Shaping a nanobody against a bacterial nucleotidyltransferase domain

A site that mixes small nonpolar side chains with long, charged ones poses a chemical problem: a binder must fit closely enough to exclude water without burying polar groups unpaired. The target here, a bacterial nucleotidyltransferase domain-containing protein, offers such a surface along an early helix and the loops around it. All structures and effects on binding described here are computational calls, drawn from how a structure prediction model judges the interface, and none is measured.

Target sequence: MAEELTPTPASARHLTEVRRIVLAGLRGYRARLYLFGSWAKGTASRNSDIDVAVWPEEPIPRHVLSAIREALDESRVLYPVDLVDLSEAPARLRERVMREGRPWND

Starting nanobody: QVQLQESGGGLVQAGGSLRLSCAASGNTSSIDYVGWYRQAPGKEREFVAGIIAGLIYYADSVKGRFTISRDNAKNTVYLQMNSLKPEDTAVYYCAANSVPLDADYWGQGTQVTVSS

This is the structural model for those sequences.
């Protein structure tokens, strides 16, 4: 409990930047984007990864996702970002995203 | 630069309602985060509700009672507070950030007092 992040403009700013980078990298492709895990539930702690899922609605070249991951790694975002391609994910992970995930490209 | 001004606070009986407004002026097109915080005397400032990266979040203590909304035409964010309790008594602040990771903006606060 003491380790959970209270949303602040500072911590919220990093979530906003992640969304911007991912959406920019997916421009031109039809895909659904979801935030899931502790950041979607509002229970993130100091070292929680930001969990982002992509559901392609058309084939997306592998280099597009790699470029997004590289952009996130090179950004000023302080939290690790886990970008998951649901078209290649285990069924258990897809089920978790469907249960917990929040649509993030509306 | 962005300026934020809260309004709508006041004295209300328990069980009542208030609607707070946070009016933004200046370069408002760059704002992506908007949130409400509150601080009771002798306590730390705590998150109440926010629109973070396009998603709405509420503190557990206000879920089902408070509703955050935005009117982009007026550059105003609202906090509708229903079923108010004495523990909701606090100074309420709105806060915003600009995109990209640039700066945080805070209003001066508006007092909400809930009497039993």
């Amino acid at each position: 409990m003491a380790e959970e992040l209270t949303p602040t403009p500072a911590s919220a700013r990093h979530l906003t930047e992640v969304r911007r980078i991912v959406l920019a990298g997916l421009r031109g492709y039809r895909a659904r984007l979801y935030l899931f895990g502790s950041w979607a539930k509002g229970t993130a702690s100091r070292n929680s990864d930001i969990d982002v899922a992509v559901w392609p609605e058309e084939p997306i070249p592998r280099h597009v996702l790699s470029a997004i991951r590289e952009a996130l790694d090179e950004s000023r975002v302080l939290y690790p970002v886990d970008l998951v391609d649901l078209s290649e994910a285990p069924a258990r992970l897809r089920e978790r995203v469907m249960r917990e995930g929040r649509p993030w490209n509306d | 630069q962005v300026q934020l001004q809260e309004s709508g606070g006041g004295l209300v009986q328990a069980g009542g309602s208030l609607r707070l407004s946070c009016a933004a002026s200046g370069n408002t097109s760059s704002i992506d985060y908007v949130g409400w915080y509150r601080q009771a005397p002798g306590k730390e400032r705590e998150f109440v509700a926010g629109i973070i990266a396009g998603l709405i979040y509420y503190a557990d203590s206000v879920k089902g009672r408070f509703t955050i909304s935005r009117d982009n035409a007026k550059n105003t964010v609202y906090l509708q507070m229903n079923s108010l309790k004495p523990e909701d008594t606090a100074v309420y602040y709105c806060a915003a950030n600009s995109v990209p990771l640039d700066a945080d903006y805070w209003g001066q606060g508006t007092q909400v007092t809930v009497s039993s």

Numbering runs sequentially along each chain, without an antibody scheme. Substitutions are always in the nanobody, and each step is compared with the parent, the best design up to that point.

The first step changes isoleucine 52 to valine in CDR2, where the isoleucine rests against the target's Pro7, Ala12 and Leu15. The variant ranks far lower, and no reliable complex is predicted. Valine is one carbon shorter, so it probably leaves this nonpolar patch underfilled.

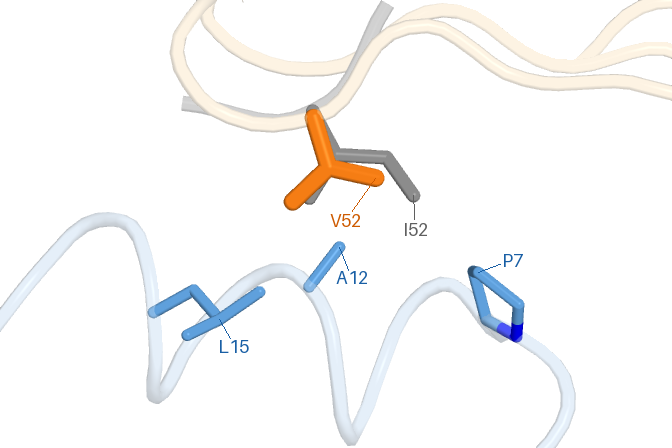
Isoleucine 52 to valine beside Pro7, Ala12 and Leu15, with the old side chain gray, the new one orange and target residues blue. The close-ups each come from a single predicted structure, whose polar contacts are dashed; the text goes by what most predictions agree on, which may be fewer bonds.

In CDR3, aspartate 102 only grazes the target's Arg13. Changing aspartate 102 to serine makes predicted affinity fall sharply, and the binding mode becomes uncertain. Serine may give up a useful attraction to the arginine while adding no surface in return.

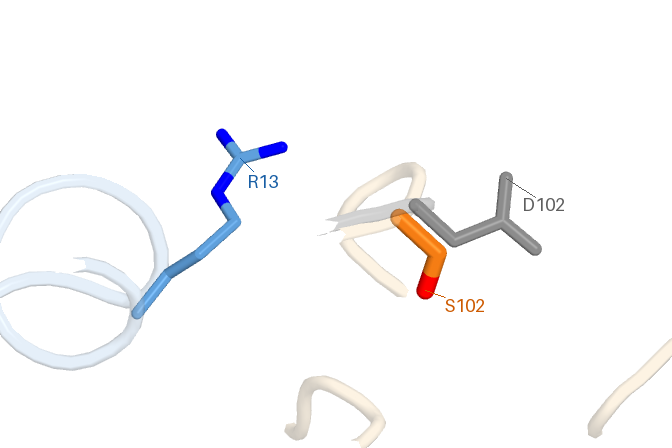
Aspartate 102 to serine near the target's Arg13.

The next step combines leucine 55 to isoleucine, isoleucine 56 to leucine, leucine 101 to tyrosine and aspartate 102 to asparagine. Leu55 lies against the target's Leu35, Arg102 and Trp104, and the Ile56 backbone hydrogen-bonds to that arginine. Leu101 has no lasting contact, and Asp102 skims the target's Arg13. The set is computed to be highly unfavorable, with no dependable placement on the target. Blame cannot be assigned to any single substitution.

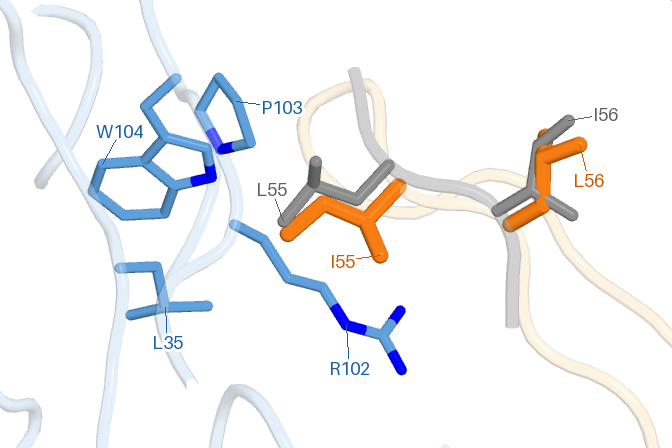
Leucine 55 to isoleucine and isoleucine 56 to leucine by the target's Leu35, Arg102 and Trp104.

Aspartate 32 to asparagine, in CDR1, is paired with leucine 55 to valine. The aspartate hydrogen-bonds to the target's Thr16, while the leucine meets its Leu35, Arg102 and Trp104. This is a much poorer predicted binder, whose position is unresolved. Valine may be too short for the leucine's niche, though the lost charge could also matter.

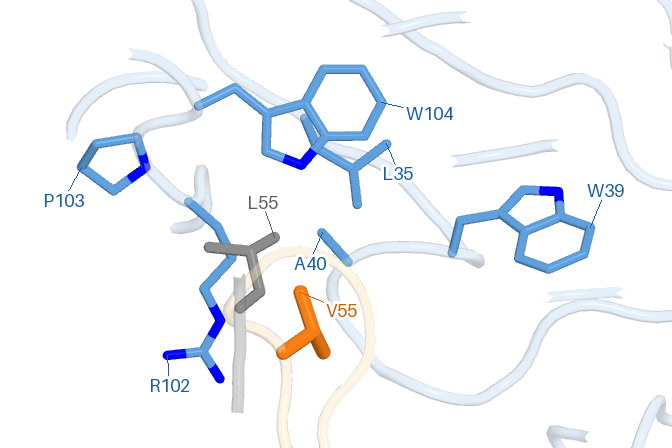
Leucine 55 to valine among the target's Leu35, Arg102 and Trp104.

Tyrosine 33 to aspartate and tyrosine 57 to lysine come together with leucine 55 to isoleucine and aspartate 102 to asparagine. On the target, Tyr33 covers Pro9 and Ala12, and Tyr57 touches Gly42 and hydrogen-bonds to the Trp39 backbone. Leu55 and Asp102 sit as before. The variant is far inferior by the score and yields no trustworthy complex. Placing charges where rings meet uncharged surface is one plausible cost.

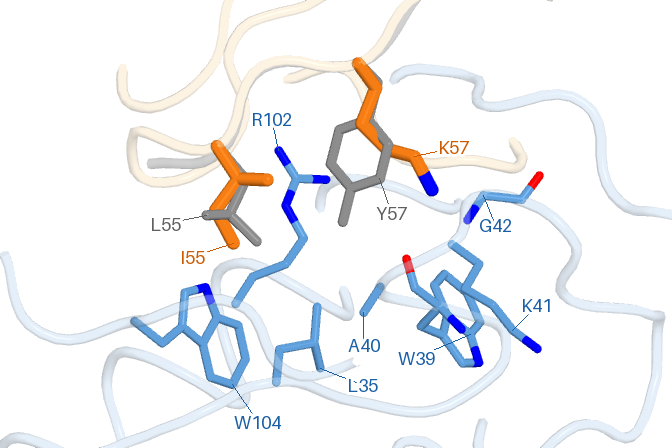
Tyrosine 57 to lysine and leucine 55 to isoleucine near the target's Leu35, Trp39, Gly42 and Trp104.

Another step makes aspartate 32 to histidine, tyrosine 33 to asparagine, leucine 101 to glutamine and aspartate 104 to tyrosine. Asp32 contacts the target's Thr16, Tyr33 its Pro9 and Ala12, and Leu101 nothing steadily; Asp104 touches its Pro9 and forms a salt bridge with its Arg13. The variant ranks about level with the parent.

His32 still touches the target's Thr16, but Asn33 now supplies the hydrogen bond. Tyr104 trades the salt bridge for packing and backbone hydrogen bonds at the target's Pro9 and Ala10, and Gln101 stays free. Gains and losses appear to cancel, and the starting design remains the parent.

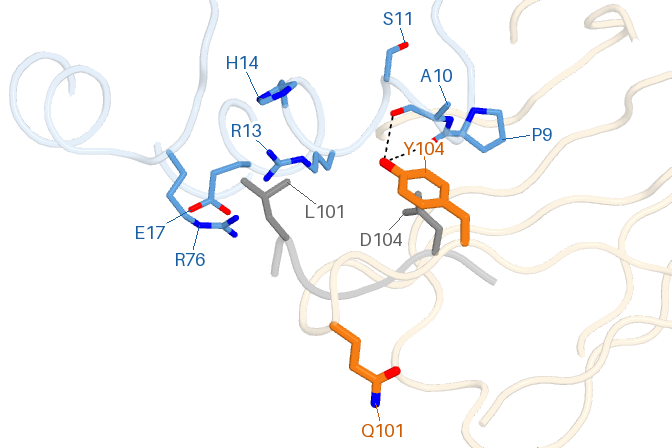
Aspartate 104 to tyrosine and leucine 101 to glutamine near the target's Pro9, Ala10 and Arg13.

Aspartate 102 to tyrosine replaces the side chain that brushes the target's Arg13. Predicted affinity rises, and this variant becomes the parent. The tyrosine lies against both Arg13 and Arg76 of the target. An aromatic face suits arginine's flat, positively charged end, which may more than repay the lost negative charge, as serine could not.

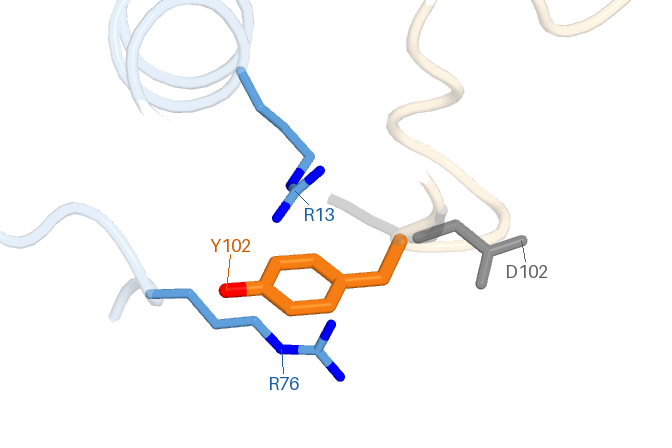
Aspartate 102 to tyrosine with the target's Arg13 and Arg76.

Next come tyrosine 33 to asparagine and proline 100 to threonine. The tyrosine covers the target's Pro9 and Ala12, and the proline has no regular partner. Predicted affinity is essentially unchanged, so neither is kept. Asn33 hydrogen-bonds to the target's Thr16 and Ala12 backbone, while Thr100 just reaches its Arg20. The new bonds may merely offset lost ring packing.

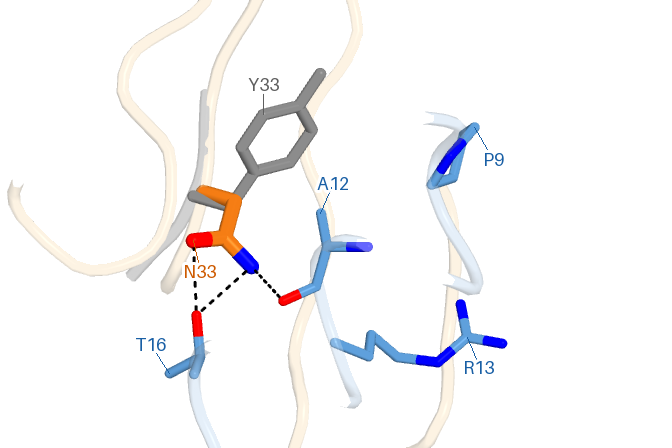
Tyrosine 33 to asparagine by the target's Pro9, Ala12 and Thr16.

Isoleucine 52 to phenylalanine is tried with alanine 96 to threonine. In this parent the isoleucine contacts the target's Ala12 and Leu15, and the alanine lightly touches its Pro9. The pair ranks far lower, without a credible bound arrangement. Both side chains grow, so crowding is a possible cause.

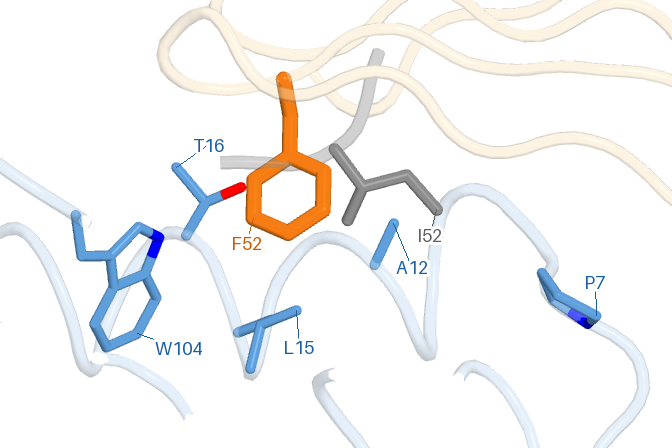
Isoleucine 52 to phenylalanine near the target's Pro7, Ala12 and Leu15.

Isoleucine 52 to phenylalanine is then paired with tyrosine 33 to asparagine, altering two side chains that both touch the target's Ala12. The result is a better predicted binder, and both substitutions pass into the new parent. Phe52 spans the target's Pro7 and Ala12, while Asn33 touches its Ala12 and hydrogen-bonds to its Thr16.

Neither substitution brought a gain in its earlier combinations. Perhaps shrinking position 33 makes room for a ring at 52, although the absence of Thr96 could also explain the contrast with the previous step.

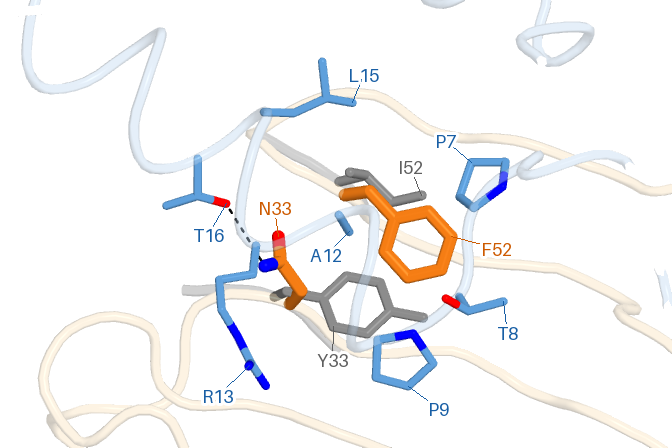
Isoleucine 52 to phenylalanine and tyrosine 33 to asparagine around the target's Pro7, Ala12 and Thr16.

Alanine 96 to threonine now accompanies tyrosine 102 to glutamine. The alanine has no steady contact here, and the tyrosine lies against the target's Arg13 and Arg76. The combination is computed to be unfavorable. Thr96 grazes the target's Pro9, and Gln102 keeps only a backbone hydrogen bond to its Arg13. Losing the ring's contact with the arginines is the likelier cost.

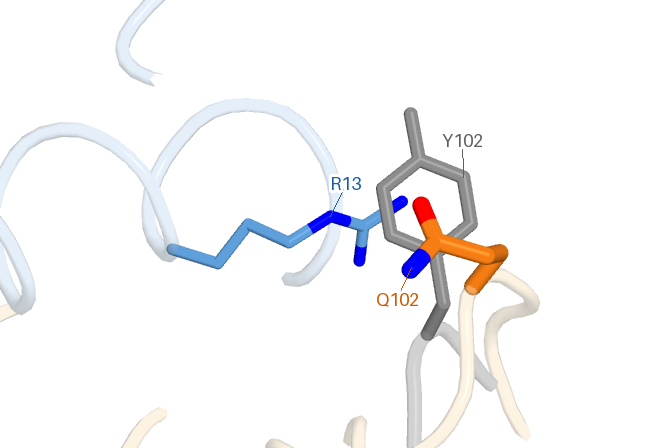
Tyrosine 102 to glutamine beside the target's Arg13.

The following step brings asparagine 33 to tyrosine, phenylalanine 52 to tryptophan, leucine 55 to isoleucine and asparagine 97 to aspartate. On the target, Asn33 meets Ala12 and Thr16, Phe52 meets Pro7 and Ala12, Leu55 meets Leu35, Arg102 and Trp104, and Asn97 hydrogen-bonds to the Pro9 backbone. Predicted affinity falls steeply, and the model settles on no convincing complex. Large rings at both 33 and 52 may overfill the space, but the other substitutions cloud that inference.

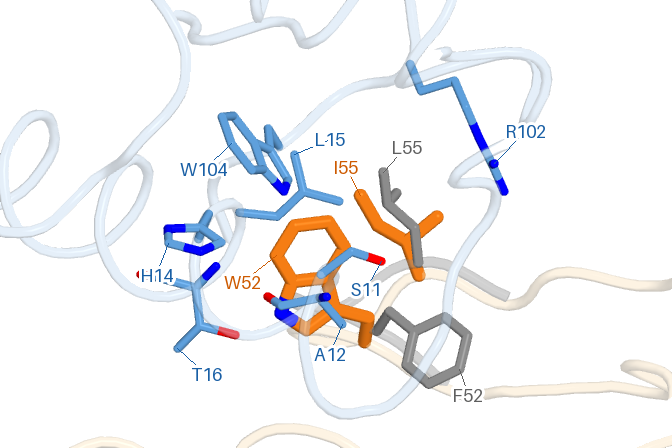
Phenylalanine 52 to tryptophan and leucine 55 to isoleucine near the target's Ala12, Leu15 and Trp104.

Phenylalanine 52 to tryptophan and asparagine 97 to aspartate recur, alongside tyrosine 57 to lysine and tyrosine 102 to aspartate. Phe52 and Asn97 sit as just described; Tyr57 touches the target's Pro7, Trp39 and Gly42, and Tyr102 its Arg13 and Arg76. This variant is much inferior by the score, its placement uncertain. Removing two contacting rings while enlarging a third offers several possible causes.

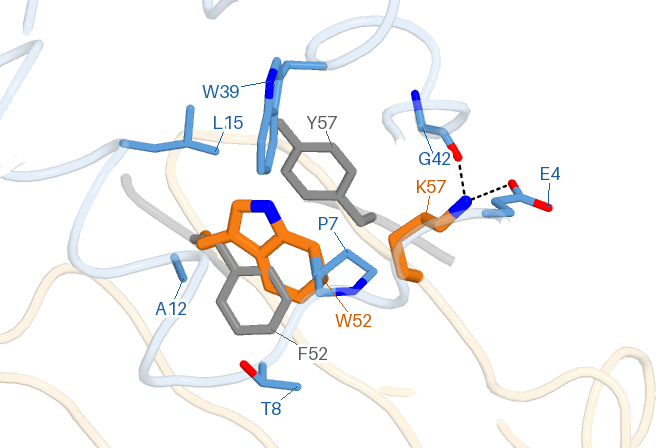
Tyrosine 57 to lysine and phenylalanine 52 to tryptophan by the target's Pro7, Ala12, Trp39 and Gly42.

Alanine 53 to leucine is combined with tyrosine 57 to isoleucine. The alanine nestles against the target's Leu15 and Trp104, hydrogen-bonding to the latter through its backbone, and the tyrosine contacts its Pro7, Trp39 and Gly42. The design ranks far lower and has no well-defined binding mode. Leucine may be too bulky for so close an approach, or branched isoleucine may be a poor replacement for a flat ring.

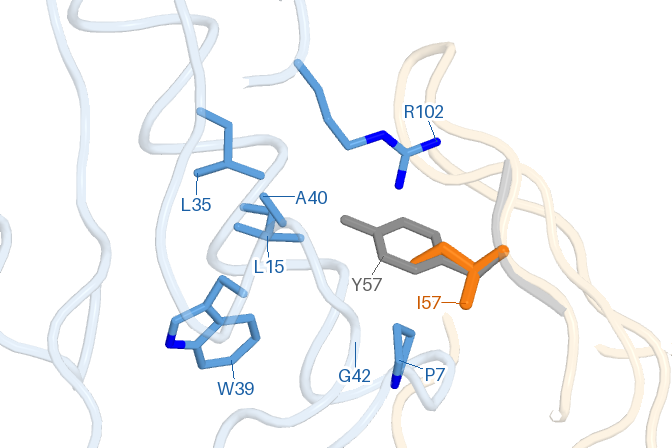
Tyrosine 57 to isoleucine near the target's Pro7, Trp39 and Gly42.

Isoleucine 31 to leucine, tyrosine 57 to phenylalanine, alanine 96 to threonine and asparagine 97 to aspartate form the next step. Ile31 and Ala96 lack steady contacts, Tyr57 hydrogen-bonds to the target's Trp39 backbone beside Gly42, and Asn97 engages its Pro9. The variant is superior by the score and becomes the parent, with all four carried forward.

Leu31 stays clear of the target, Thr96 skims its Pro9, and Phe57 keeps contact with its Gly42 without the hydrogen bond. Asp97 forms a salt bridge with the target's Arg13, as does the nanobody's Asp32, while its Asp104 loses one. This rearranged charge pairing is a plausible source of the gain, though no variant isolates it.

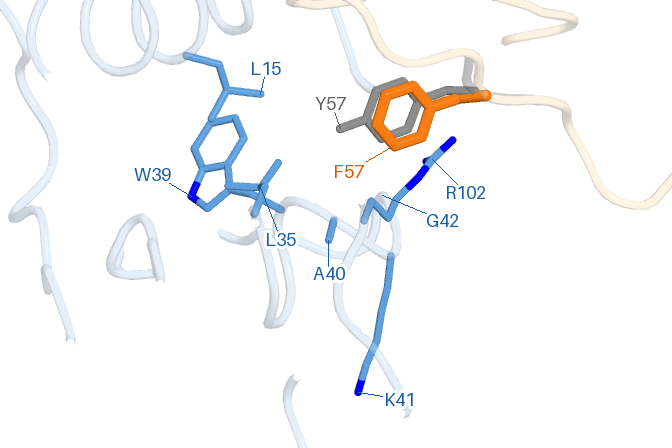
Tyrosine 57 to phenylalanine beside the target's Trp39 and Gly42.

Tyrosine 102 to glutamine is then made alone, where the ring now contacts the target's Arg13, His14 and Arg76. The variant is a poorer predicted binder. Glutamine hardly reaches Arg13, and the nanobody also loses its Asp32 salt bridge, Ala95's contact with the target's Pro9, and Pro100's backbone hydrogen bond to the target's Arg76. The ring therefore seems to support neighboring contacts as well as its own.

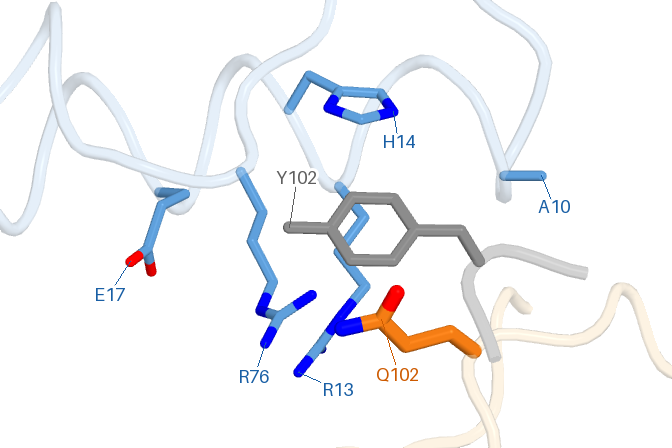
Tyrosine 102 to glutamine among the target's Arg13, His14 and Arg76.

Threonine 28 to serine, at a CDR1 position with no steady contact, is tried together with tyrosine 102 to glutamine, which again replaces the ring by the target's arginines. Predicted affinity falls a long way. Ser28 stays off the target, and the same contacts disappear as with glutamine alone, so they do not explain the larger drop.

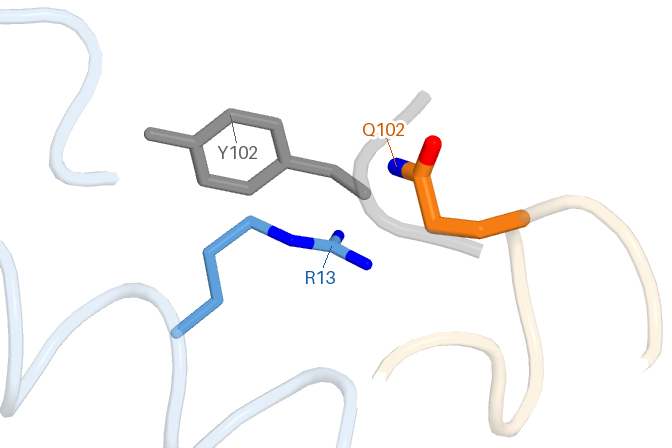
Tyrosine 102 to glutamine next to the target's Arg13.

Serine 98 to aspartate changes a CDR3 residue with no lasting target contact. The substitution is computed to be strongly unfavorable. Asp98 finds no partner either, yet the same contacts from the nanobody's Asp32, Ala95 and Pro100 vanish. A charge next to Asp97 may disturb the loop, though the contacts reveal no direct cause.

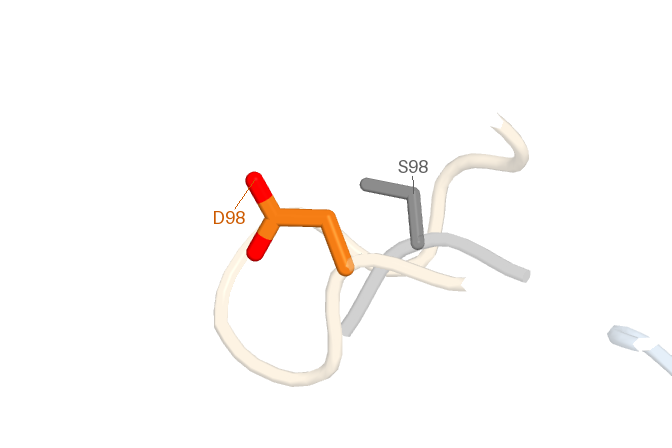
Serine 98 to aspartate, with no target residue close enough to draw.

The best design overall is thus the last parent, which carries Leu31, Asn33, Phe52, Phe57, Thr96, Asp97 and Tyr102. It ranks far higher than the start, and its interface is predicted with confidence.

Final nanobody: QVQLQESGGGLVQAGGSLRLSCAASGNTSSLDNVGWYRQAPGKEREFVAGIFAGLIFYADSVKGRFTISRDNAKNTVYLQMNSLKPEDTAVYYCATDSVPLYADYWGQGTQVTVSS

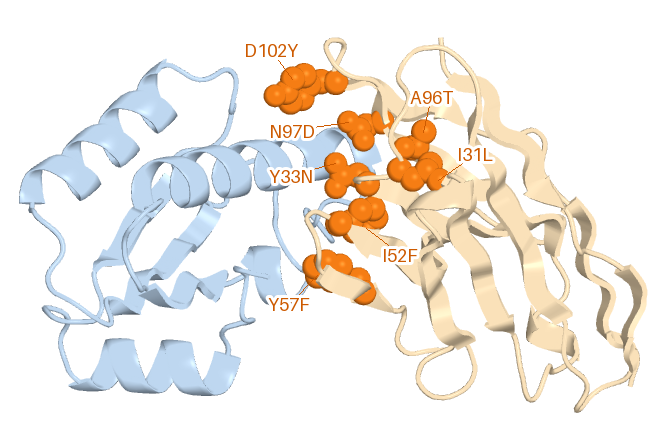
The final complex, with the target pale blue, the nanobody pale orange and side chains that differ from the start as orange spheres.

The predictions favor a binder that covers the target's nonpolar Pro7, Pro9 and Ala12 with a well-sized side chain at 52, best seen as phenylalanine alongside a small, polar Asn33 that bonds to the target's Thr16. The framework's Tyr37 and Phe47 complete this patch. Around the target's Arg13 they favor aspartates at 32 and 97 and, most clearly, tyrosine at 102, which also reaches the target's His14 and Arg76. In CDR2 they favor keeping a small Ala53 and Leu55 against the target's Trp104, the Ile56 backbone bond to its Arg102, and a ring at 57, whose hydroxyl appears dispensable.

They argue against valine at 52, serine or glutamine at 102, and aspartate at 98. Tryptophan at 52, leucine at 53, isoleucine or valine at 55, and nonaromatic residues at 57 also look best avoided, though these were tested only alongside other substitutions.